# Reshaping a nanobody against a stress-response barrel protein

The most distinctive residue of our site was a lysine. It stood on a strand of the target beside a hydrophobic patch, offering both a charged tip and a long, greasy stem. That target was a stress-response A/B barrel domain-containing protein from Nocardiaceae, and our binder was a nanobody.

Target sequence: MAIGHVVIFTFTPNLPAETLTALAESLDALSAATAGIESYRHGPDVRVRPGNADYAVSAVFTDHDALTAYMTSPEHQRIITELIVPHLRDKSSVQFPVSSH

Starting nanobody: EVQLVESGGGLVQPGGSLRLSCAASGFKLRFFTMSWVRQAPGKGLEWIGRISDGGRTYYNPSLKSLVTISRDNSKNTLYLQMNSLRAEDTATYYCARNLPWIDLPDYEGIMNFDYWGQGTTVTVSS

The predicted pose of the binder on its target:
Amino acid sequence: MAIGHVVIFTFTPNLPAETLTALAESLDALSAATAGIESYRHGPDVRVRPGNADYAVSAVFTDHDALTAYMTSPEHQRIITELIVPHLRDKSSVQFPVSSH
Amino acid sequence: EVQLVESGGGLVQPGGSLRLSCAASGFKLRFFTMSWVRQAPGKGLEWIGRISDGGRTYYNPSLKSLVTISRDNSKNTLYLQMNSLRAEDTATYYCARNLPWIDLPDYEGIMNFDYWGQGTTVTVSS
């Protein structure tokens, strides 16, 4: 059973542009190197309305084992601890079943 | 750097209650899942429970009626409340930080920790 994974981040004000660039590049590299990803999209909020979060990841994994391997990988853990958490004001996430075809 | 320091252990009589504390430094507790684990003398590790970064708690089913995990994010401190203590609850109690954001819905996969403390000893004896 495929697993959807969505997370949104809100950062502290004045997030350095180089941190945002490093985050985006690191997520691209991580997703490209990770087996079992059906889709992986991420990016900053485009500011359609005030009060939105700042950044999103939306992905689909082939099964629970693929999601677990991604979540526990050293590269994913480094991105969280070095690029996200130091700037993080808030986070919300959900994992949900997706029909696989 | 990242440190976890447990306190509140000691000698307690059977039927008593005790609250353990875990002071965290070097990170914001509210962004991590945190677990309590214990080890009785001569025994293996036993997972007690966890509190997710969202604040939801999960417990080992065999201990669920005896323990409550809570936190105070403003003090960066995790707590374990234990009630109706018995001799078999004699152990060293550890707090541990789970790998970020790999929350399991129940007690499975509980030993995915990147940091944990030195422990505090609870002795239940008459």

Every structure and every effect on binding described here was predicted by computer, not measured. Numbering ran sequentially along each chain, without an antibody scheme.

At the outset, the binder's CDR3 lay against the target's helices and reached across to that lysine, Lys91. CDR1 met target Val85, Leu88 and Arg89, while CDR2 supplied a salt bridge. Each step made substitutions in the best nanobody so far, which we called the reference.

## 1. Trp101Leu and Asn112Phe

We began in CDR3, with Trp101Leu and Asn112Phe. The tryptophan had nestled among target Phe9, Ile80, Ile84, Val85, Leu88 and Lys91, whereas the asparagine only grazed Thr72.

The pair ranked worse than the starting design. The variant could not be placed reliably on the target, so lost hydrophobic coverage was only a guess at the cause.

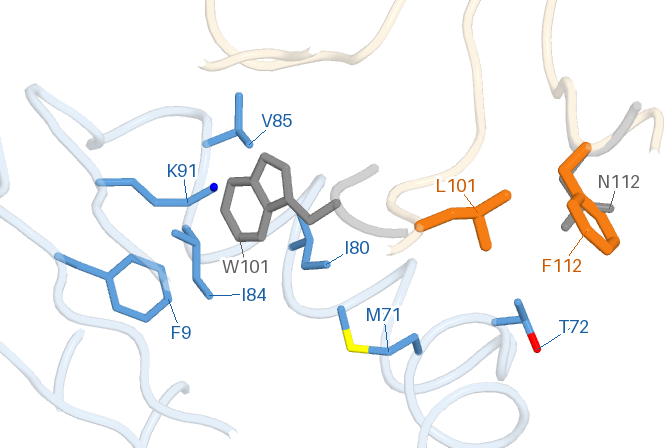
Trp101Leu and Asn112Phe laid onto the earlier pose, with old side chains gray, new ones orange, and target residues, including Phe9, Thr72 and Lys91, blue. Each close-up shows one of several predicted models, with close polar atoms joined by dashes; the discussion ignores those that don't recur across predictions.

## 2. Trp101Leu and Ile102Leu

Next, Trp101Leu came with Ile102Leu. While the tryptophan covered the hydrophobic patch, its CDR3 neighbor had rested on target Met71 and Thr72.

This combination was computed to be unfavorable, and no dependable pose emerged. Both positions stayed hydrophobic, which suggested that size or shape mattered too.

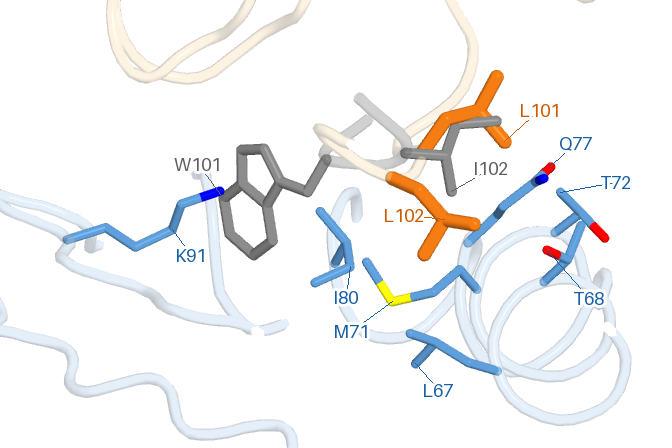
Trp101Leu and Ile102Leu near target Met71, Thr72, Ile80 and Lys91.

## 3. Asp53Glu

Over in CDR2, Asp53Glu lengthened the side chain that formed a salt bridge with target Lys91.

The ranking hardly moved, and we kept aspartate. Glutamate made the same bridge, presumably because the flexible lysine could accommodate either reach.

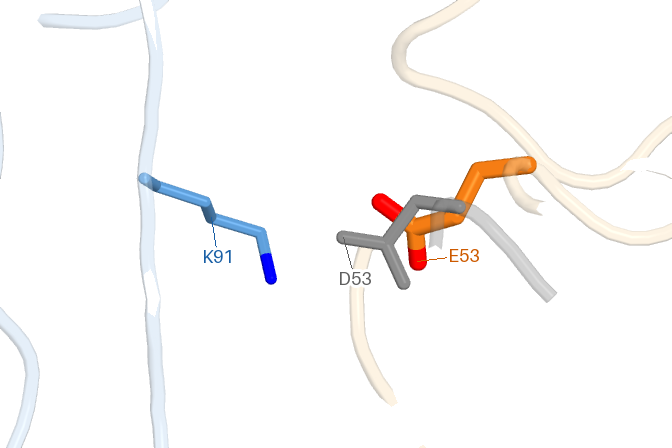
Asp53Glu beside target Lys91.

## 4. Trp101Leu

What did Trp101Leu do alone? It removed the broad ring that spanned the target's patch from Phe9 and Ile80 to Lys91.

The variant ranked far worse and had no convincing placement. In the loop as it then stood, leucine apparently could not replace the ring. The milder losses in steps 1 and 2 hinted that the companion substitutions had softened the blow.

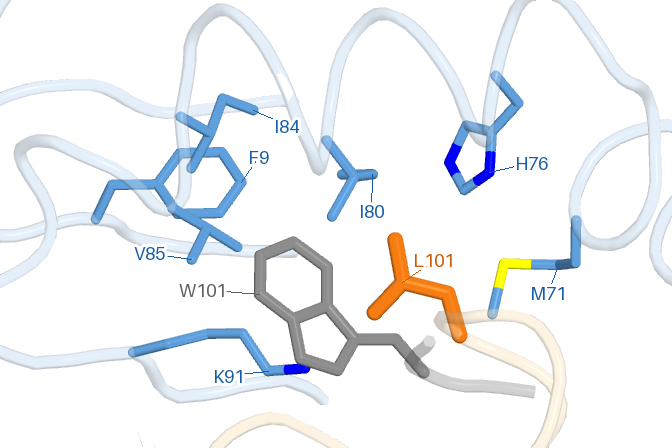
Trp101Leu among target Phe9, Ile80, Ile84, Val85 and Lys91.

## 5. Ile102Pro and Asn112Tyr

Still in CDR3, Ile102Pro replaced the residue lying on target Met71 and Thr72, and Asn112Tyr enlarged the one brushing Thr72.

The result ranked worse, with its contacts unresolved. Proline restricts the backbone and might have distorted the loop, but we could not separate its effect from the tyrosine's.

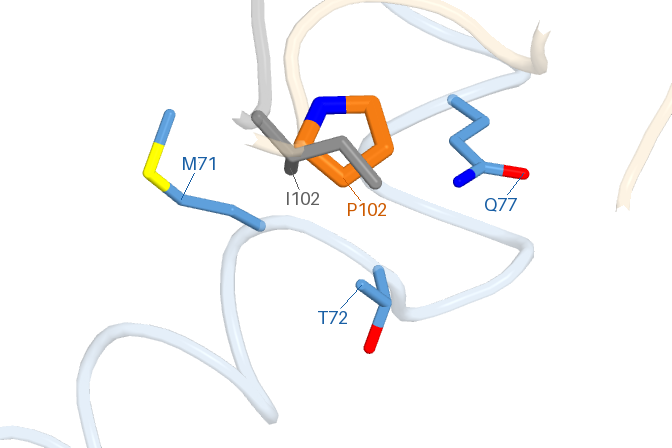
Ile102Pro with target Met71, Thr72 and Gln77.

## 6. Leu29Phe and Pro100Ala

Leu29Phe altered a CDR1 residue with no lasting target contact. Pro100Ala removed a CDR3 proline that leaned on target Gln77, Ile80 and Thr81 and hydrogen-bonded to Gln77 through its backbone.

Together they were computed to be favorable, and both entered the reference. Ala100 kept the hydrogen bond but packed only against Ile80, and Phe29 stayed off the target. Meanwhile, binder Lys28 gained contact with target Val85 and hydrogen bonds to the backbones of Val85 and Pro86. Either substitution might have helped CDR1 settle closer.

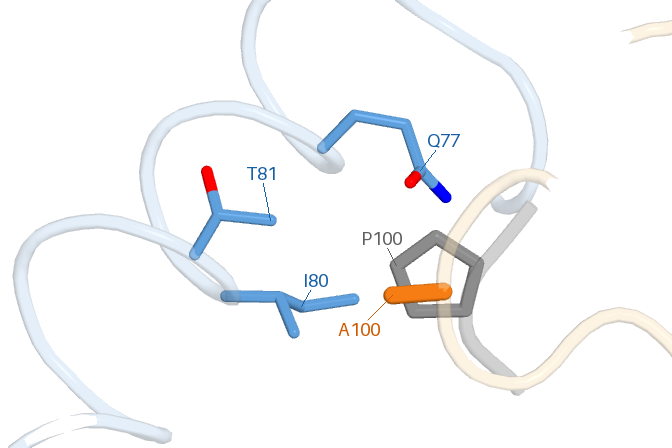
Pro100Ala beside target Gln77, Ile80 and Thr81.

## 7. Phe31His and Ala100Gly

Phe31His changed the CDR1 ring now resting on target Leu88 and Asp90. Ala100Gly stripped the methyl group from the residue that met target Gln77 and Ile80.

This design ranked far below the reference, and its pose was uncertain. A more polar ring, a floppier CDR3, or both could have been responsible.

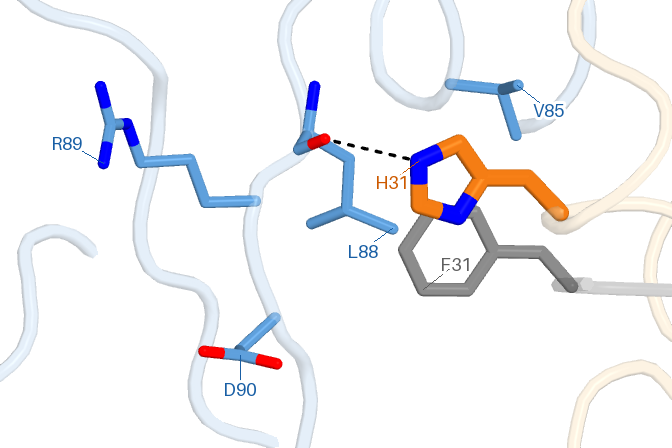
Phe31His near target Val85, Leu88, Arg89 and Asp90.

## 8. Phe31Leu and Ala100Pro

At the same positions, Phe31Leu took the ring away from target Leu88 and Asp90, while Ala100Pro restored proline beside Gln77 and Ile80.

The computed effect was strongly unfavorable, leaving no trustworthy contacts to inspect. Leucine may have covered too little surface, or proline may have undone the gain of step 6.

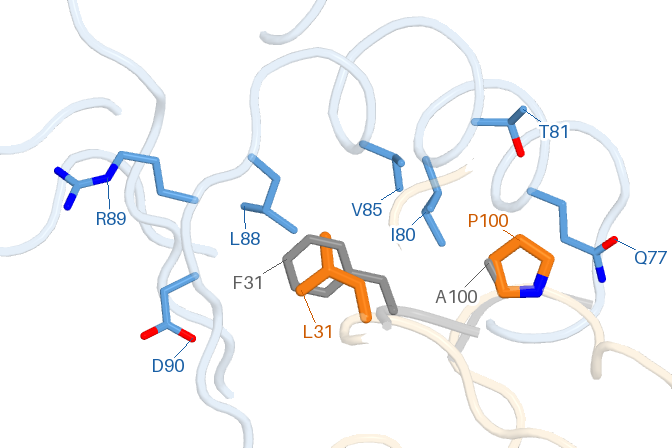
Ala100Pro and Phe31Leu with target Gln77, Ile80, Leu88 and Asp90.

## 9. Lys28Asp, Phe31Leu, Asp53Glu and Leu99Val

Here all three loops changed. Lys28Asp reversed the charge of a residue hydrogen-bonded to the target backbone at Val85, Pro86 and Leu88. Phe31Leu altered the contact with target Leu88 and Asp90, Asp53Glu the bridge to Lys91, and Leu99Val the packing against Gln77.

The set ranked far worse and gave no reliable complex. An aspartate side chain cannot donate hydrogen bonds to backbone carbonyls as lysine can, which made it one suspect among several.

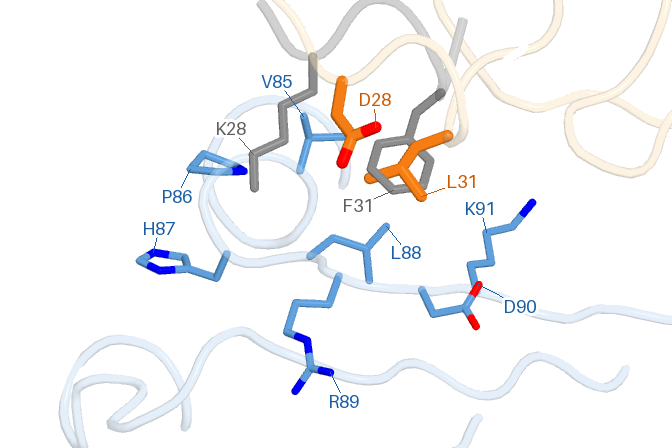
Lys28Asp and Phe31Leu along the target stretch from Val85 to Lys91.

## 10. Leu99Gln

Leu99Gln put an amide in place of the CDR3 leucine that lay against target Gln77.

On its own, it was computed to be highly unfavorable. Glutamine still touched Gln77, so the contacts did not explain the drop. Perhaps partly burying a flexible amide cost hydration without earning a hydrogen bond.

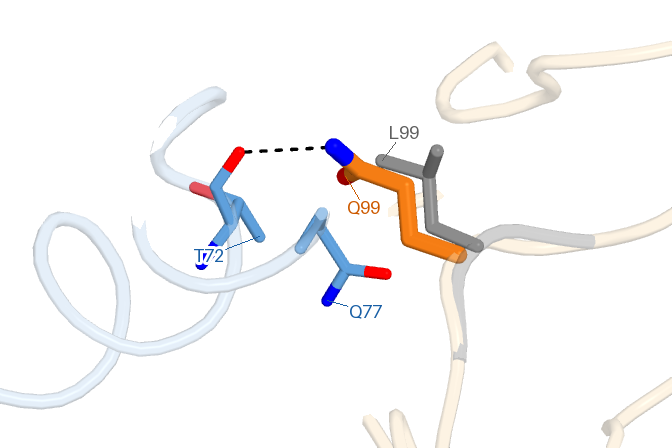
Leu99Gln beside target Thr72 and Gln77.

## 11. Asn98Gly, Trp101Leu, Tyr107Leu and Glu108Pro

CDR3 then received Asn98Gly, Trp101Leu, Tyr107Leu and Glu108Pro. Of the old residues, only the tryptophan had steadily touched the target, across its hydrophobic patch.

The variant ranked better, and all four substitutions were carried forward. Leu101 met target Ile80, Val85, Leu88 and Lys91, though not Phe9 or Ile84. Leu107 skimmed target Thr68 and Thr72, while Gly98 and Pro108 made no steady contact. Binder Phe31 gained target Val85, and binder Ala100 lost Ile80.

So a substitution that had been costly alone was acceptable in new surroundings. Glycine and proline may have reshaped the loop to suit leucine, although no single change could be credited.

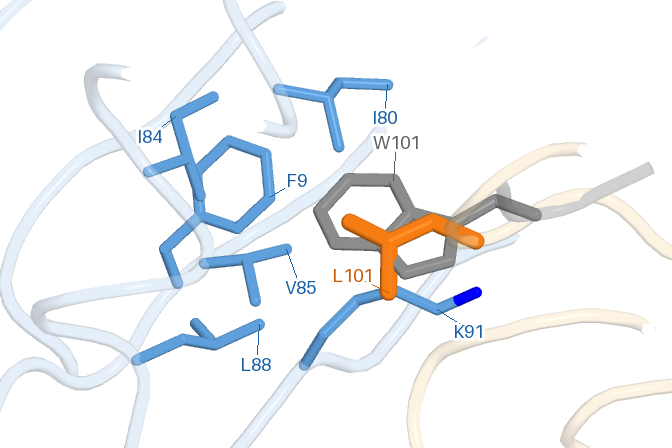
Trp101Leu with target Phe9, Ile80, Val85, Leu88 and Lys91.

## 12. Lys28Arg, Phe32Thr, Leu99Asn and Asp106Asn

In CDR1, Lys28Arg changed the partner of target Val85, Pro86 and Leu88, and Phe32Thr removed a ring from target Thr81. In CDR3, Leu99Asn replaced the contact with target Thr72 and Gln77, and Asp106Asn a faint one with His64.

These ranked far worse, with no clear docking arrangement. Trading two hydrophobic side chains for small polar ones was a plausible cause.

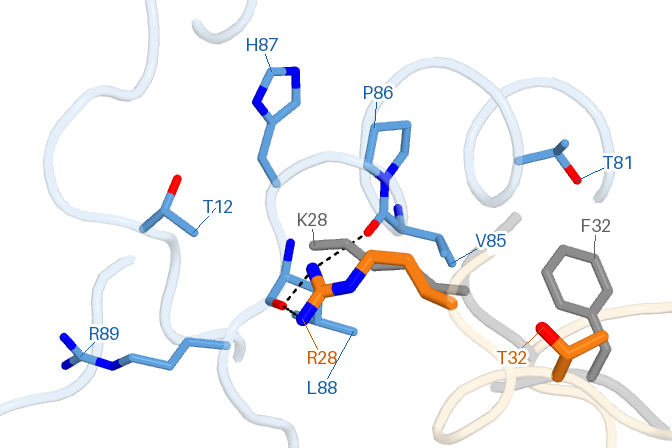
Lys28Arg and Phe32Thr near target Thr81, Val85, Pro86 and Leu88.

## 13. Phe32His and Ile102Asn

Phe32His altered the ring on target Thr81, and Ile102Asn the side chain on target Met71 and Thr72.

The pair was computed to be very unfavorable. His32 lost steady contact, Asn102 hydrogen-bonded to the backbone of Met71, and binder Lys28 lost its bond to target Leu88. The new hydrogen bond apparently could not repay what was lost, including the nonpolar packing.

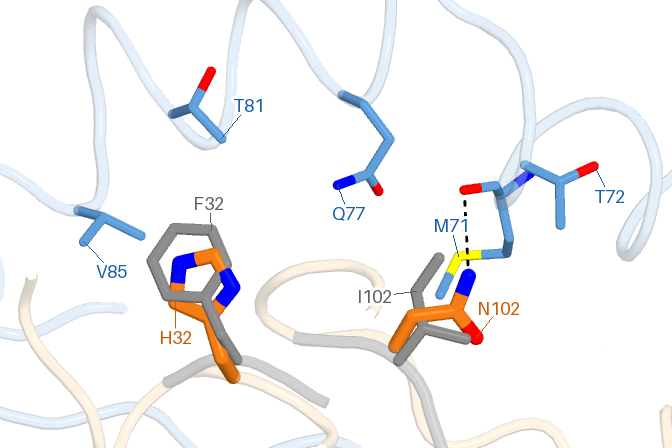
Ile102Asn and Phe32His with target Met71, Thr72, Thr81 and Val85.

## 14. Leu99His

With Leu99His, a ring replaced the leucine that touched target Thr72 and Gln77.

It ranked about level with the reference, so leucine stayed. Histidine kept both contacts, and the backbone of binder Leu101 gained a hydrogen bond to target Lys91. A flat ring might have packed better than glutamine had, although the surrounding loop had also changed since step 10.

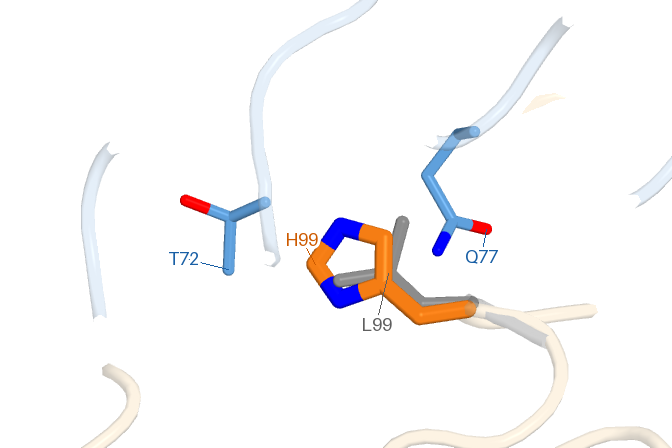
Leu99His next to target Thr72 and Gln77.

## 15. Phe32Lys and Asp106Pro

Phe32Lys put a charge where the ring met target Thr81, while Asp106Pro stiffened a CDR3 position that scarcely reached target His64.

The ranking fell sharply, and no pose could be trusted. Losing the phenylalanine fitted the pattern of steps 12 and 13, but it had never been replaced alone, and proline might also have bent the loop.

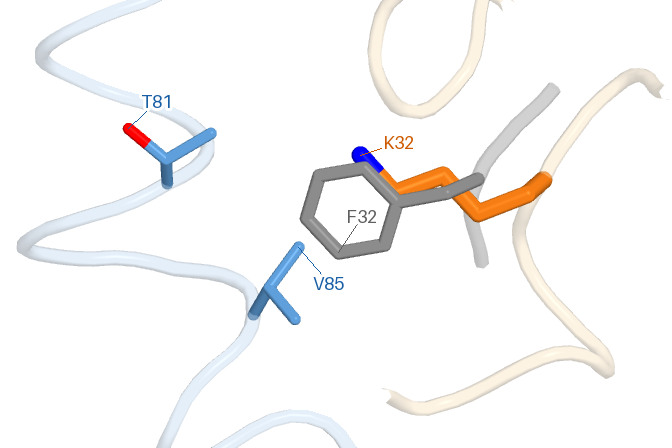
Phe32Lys near target Thr81 and Val85.

## 16. Leu99Asp and Asp106Glu

Leu99Asp brought an acid to the position against target Thr72 and Gln77. Asp106Glu extended the residue that brushed target His64.

This variant ranked worse. Asp99 retained only Gln77, while Glu106 found a hydrogen bond to target Thr68. Reduced packing, or a partly buried charge, may have outweighed that bond.

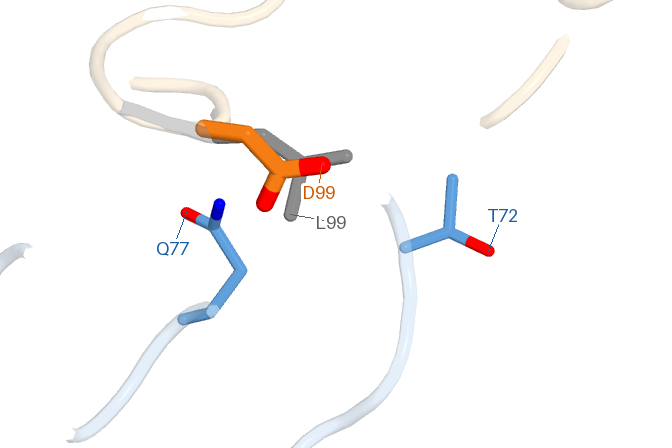
Leu99Asp with target Thr72 and Gln77.

## 17. Asn112Phe

Asn112Phe now came alone, at a CDR3 position that had no steady hold on the target.

It was computed to be favorable and joined the reference. The ring settled on target Thr72, which binder Leu99 relinquished, and binder Leu101 gained a backbone hydrogen bond to target Lys91. The larger side chain probably reached nonpolar surface on the threonine that asparagine could not cover.

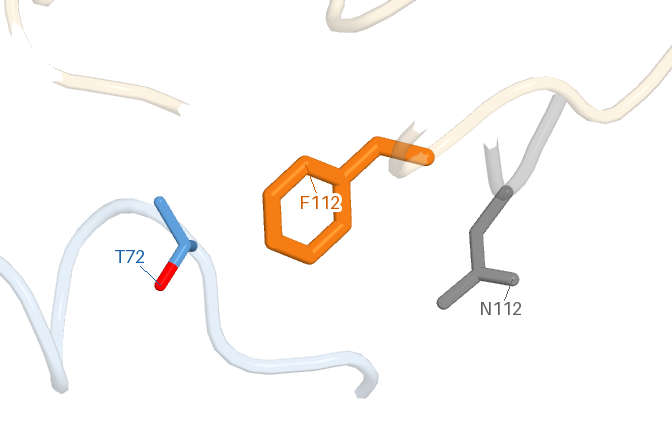
Asn112Phe beside target Thr72.

## 18. Phe112Tyr

Phe112Tyr added a hydroxyl to that ring on target Thr72.

The ranking was essentially unchanged, and phenylalanine remained. Tyrosine made the same contact, suggesting that the ring did the work and the hydroxyl added little.

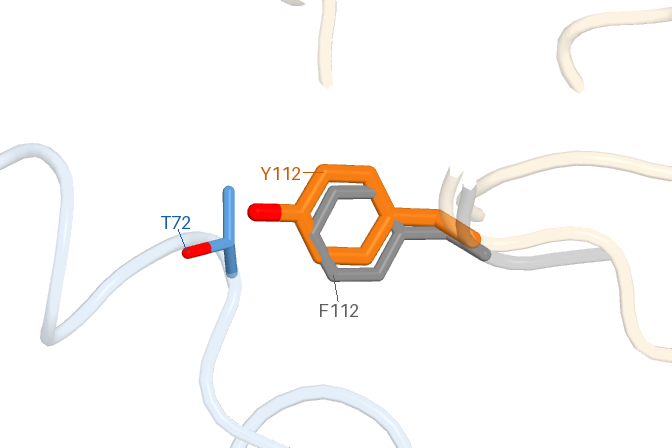
Phe112Tyr next to target Thr72.

## 19. Phe31Val

Back in CDR1, Phe31Val shrank the residue that lay across target Val85 and Leu88.

It ranked far worse than the reference. Valine reached only Val85, and binder Lys28 lost its packing and hydrogen bond with target Pro86, bonding instead to the backbone of Val85. The phenylalanine seemed both to span the patch and to position its loop, consistent with the losses whenever histidine or leucine had stood there.

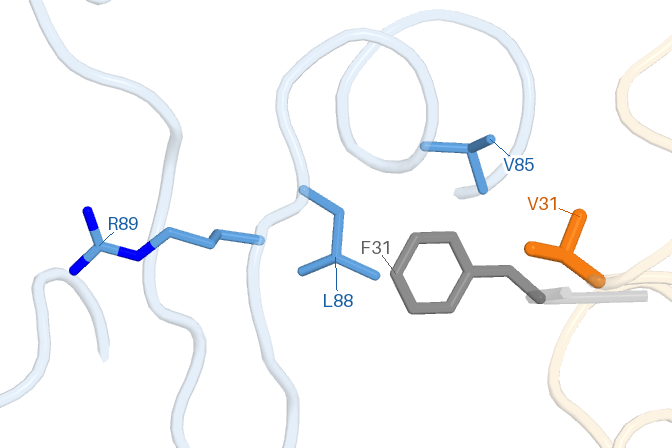
Phe31Val with target Val85, Leu88 and Arg89.

## The overall best design

The best design came from step 17 and carried Leu29Phe, Asn98Gly, Pro100Ala, Trp101Leu, Tyr107Leu, Glu108Pro and Asn112Phe. It ranked far better than the start, although its interface was predicted with only moderate confidence.

Final nanobody: EVQLVESGGGLVQPGGSLRLSCAASGFKFRFFTMSWVRQAPGKGLEWIGRISDGGRTYYNPSLKSLVTISRDNSKNTLYLQMNSLRAEDTATYYCARGLALIDLPDLPGIMFFDYWGQGTTVTVSS

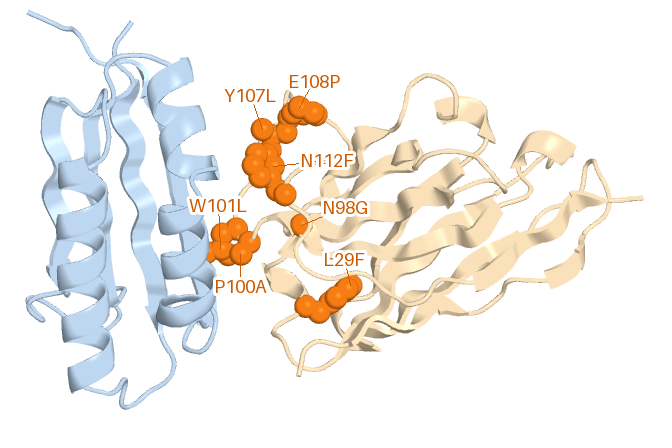
The whole final complex, with the target pale blue, the binder pale orange, and side chains that differ from the start as orange spheres.

## What this target wanted

The predictions favored hydrophobic coverage edged with hydrogen bonds involving the backbone. In CDR1, that meant Phe31 across target Val85 and Leu88, Phe32 nearby, and Lys28 and Arg30 bonding to the target backbone at Pro86 and Arg89. In CDR2, either acid served at position 53 early on, although the salt bridge was not among the final contacts.

In CDR3, they favored a hydrophobic residue at 101 against target Ile80, Val85, Leu88 and Lys91, with leucine succeeding only in the remodeled loop. Target Gln77 took leucine or histidine at binder position 99 and a backbone bond from Ala100. Binder Ile102 and Leu104 covered target Met71, while Leu107 and an aromatic ring at 112 covered target Thr72.

The clearest things to avoid were a small side chain at binder position 31 and glutamine at 99. Polar replacements at 32 and 102, and acids at 28 and 99, also looked unfavorable, though only in combinations. Above all, the predictions favored side chains that suited their loop as well as the target surface beneath them.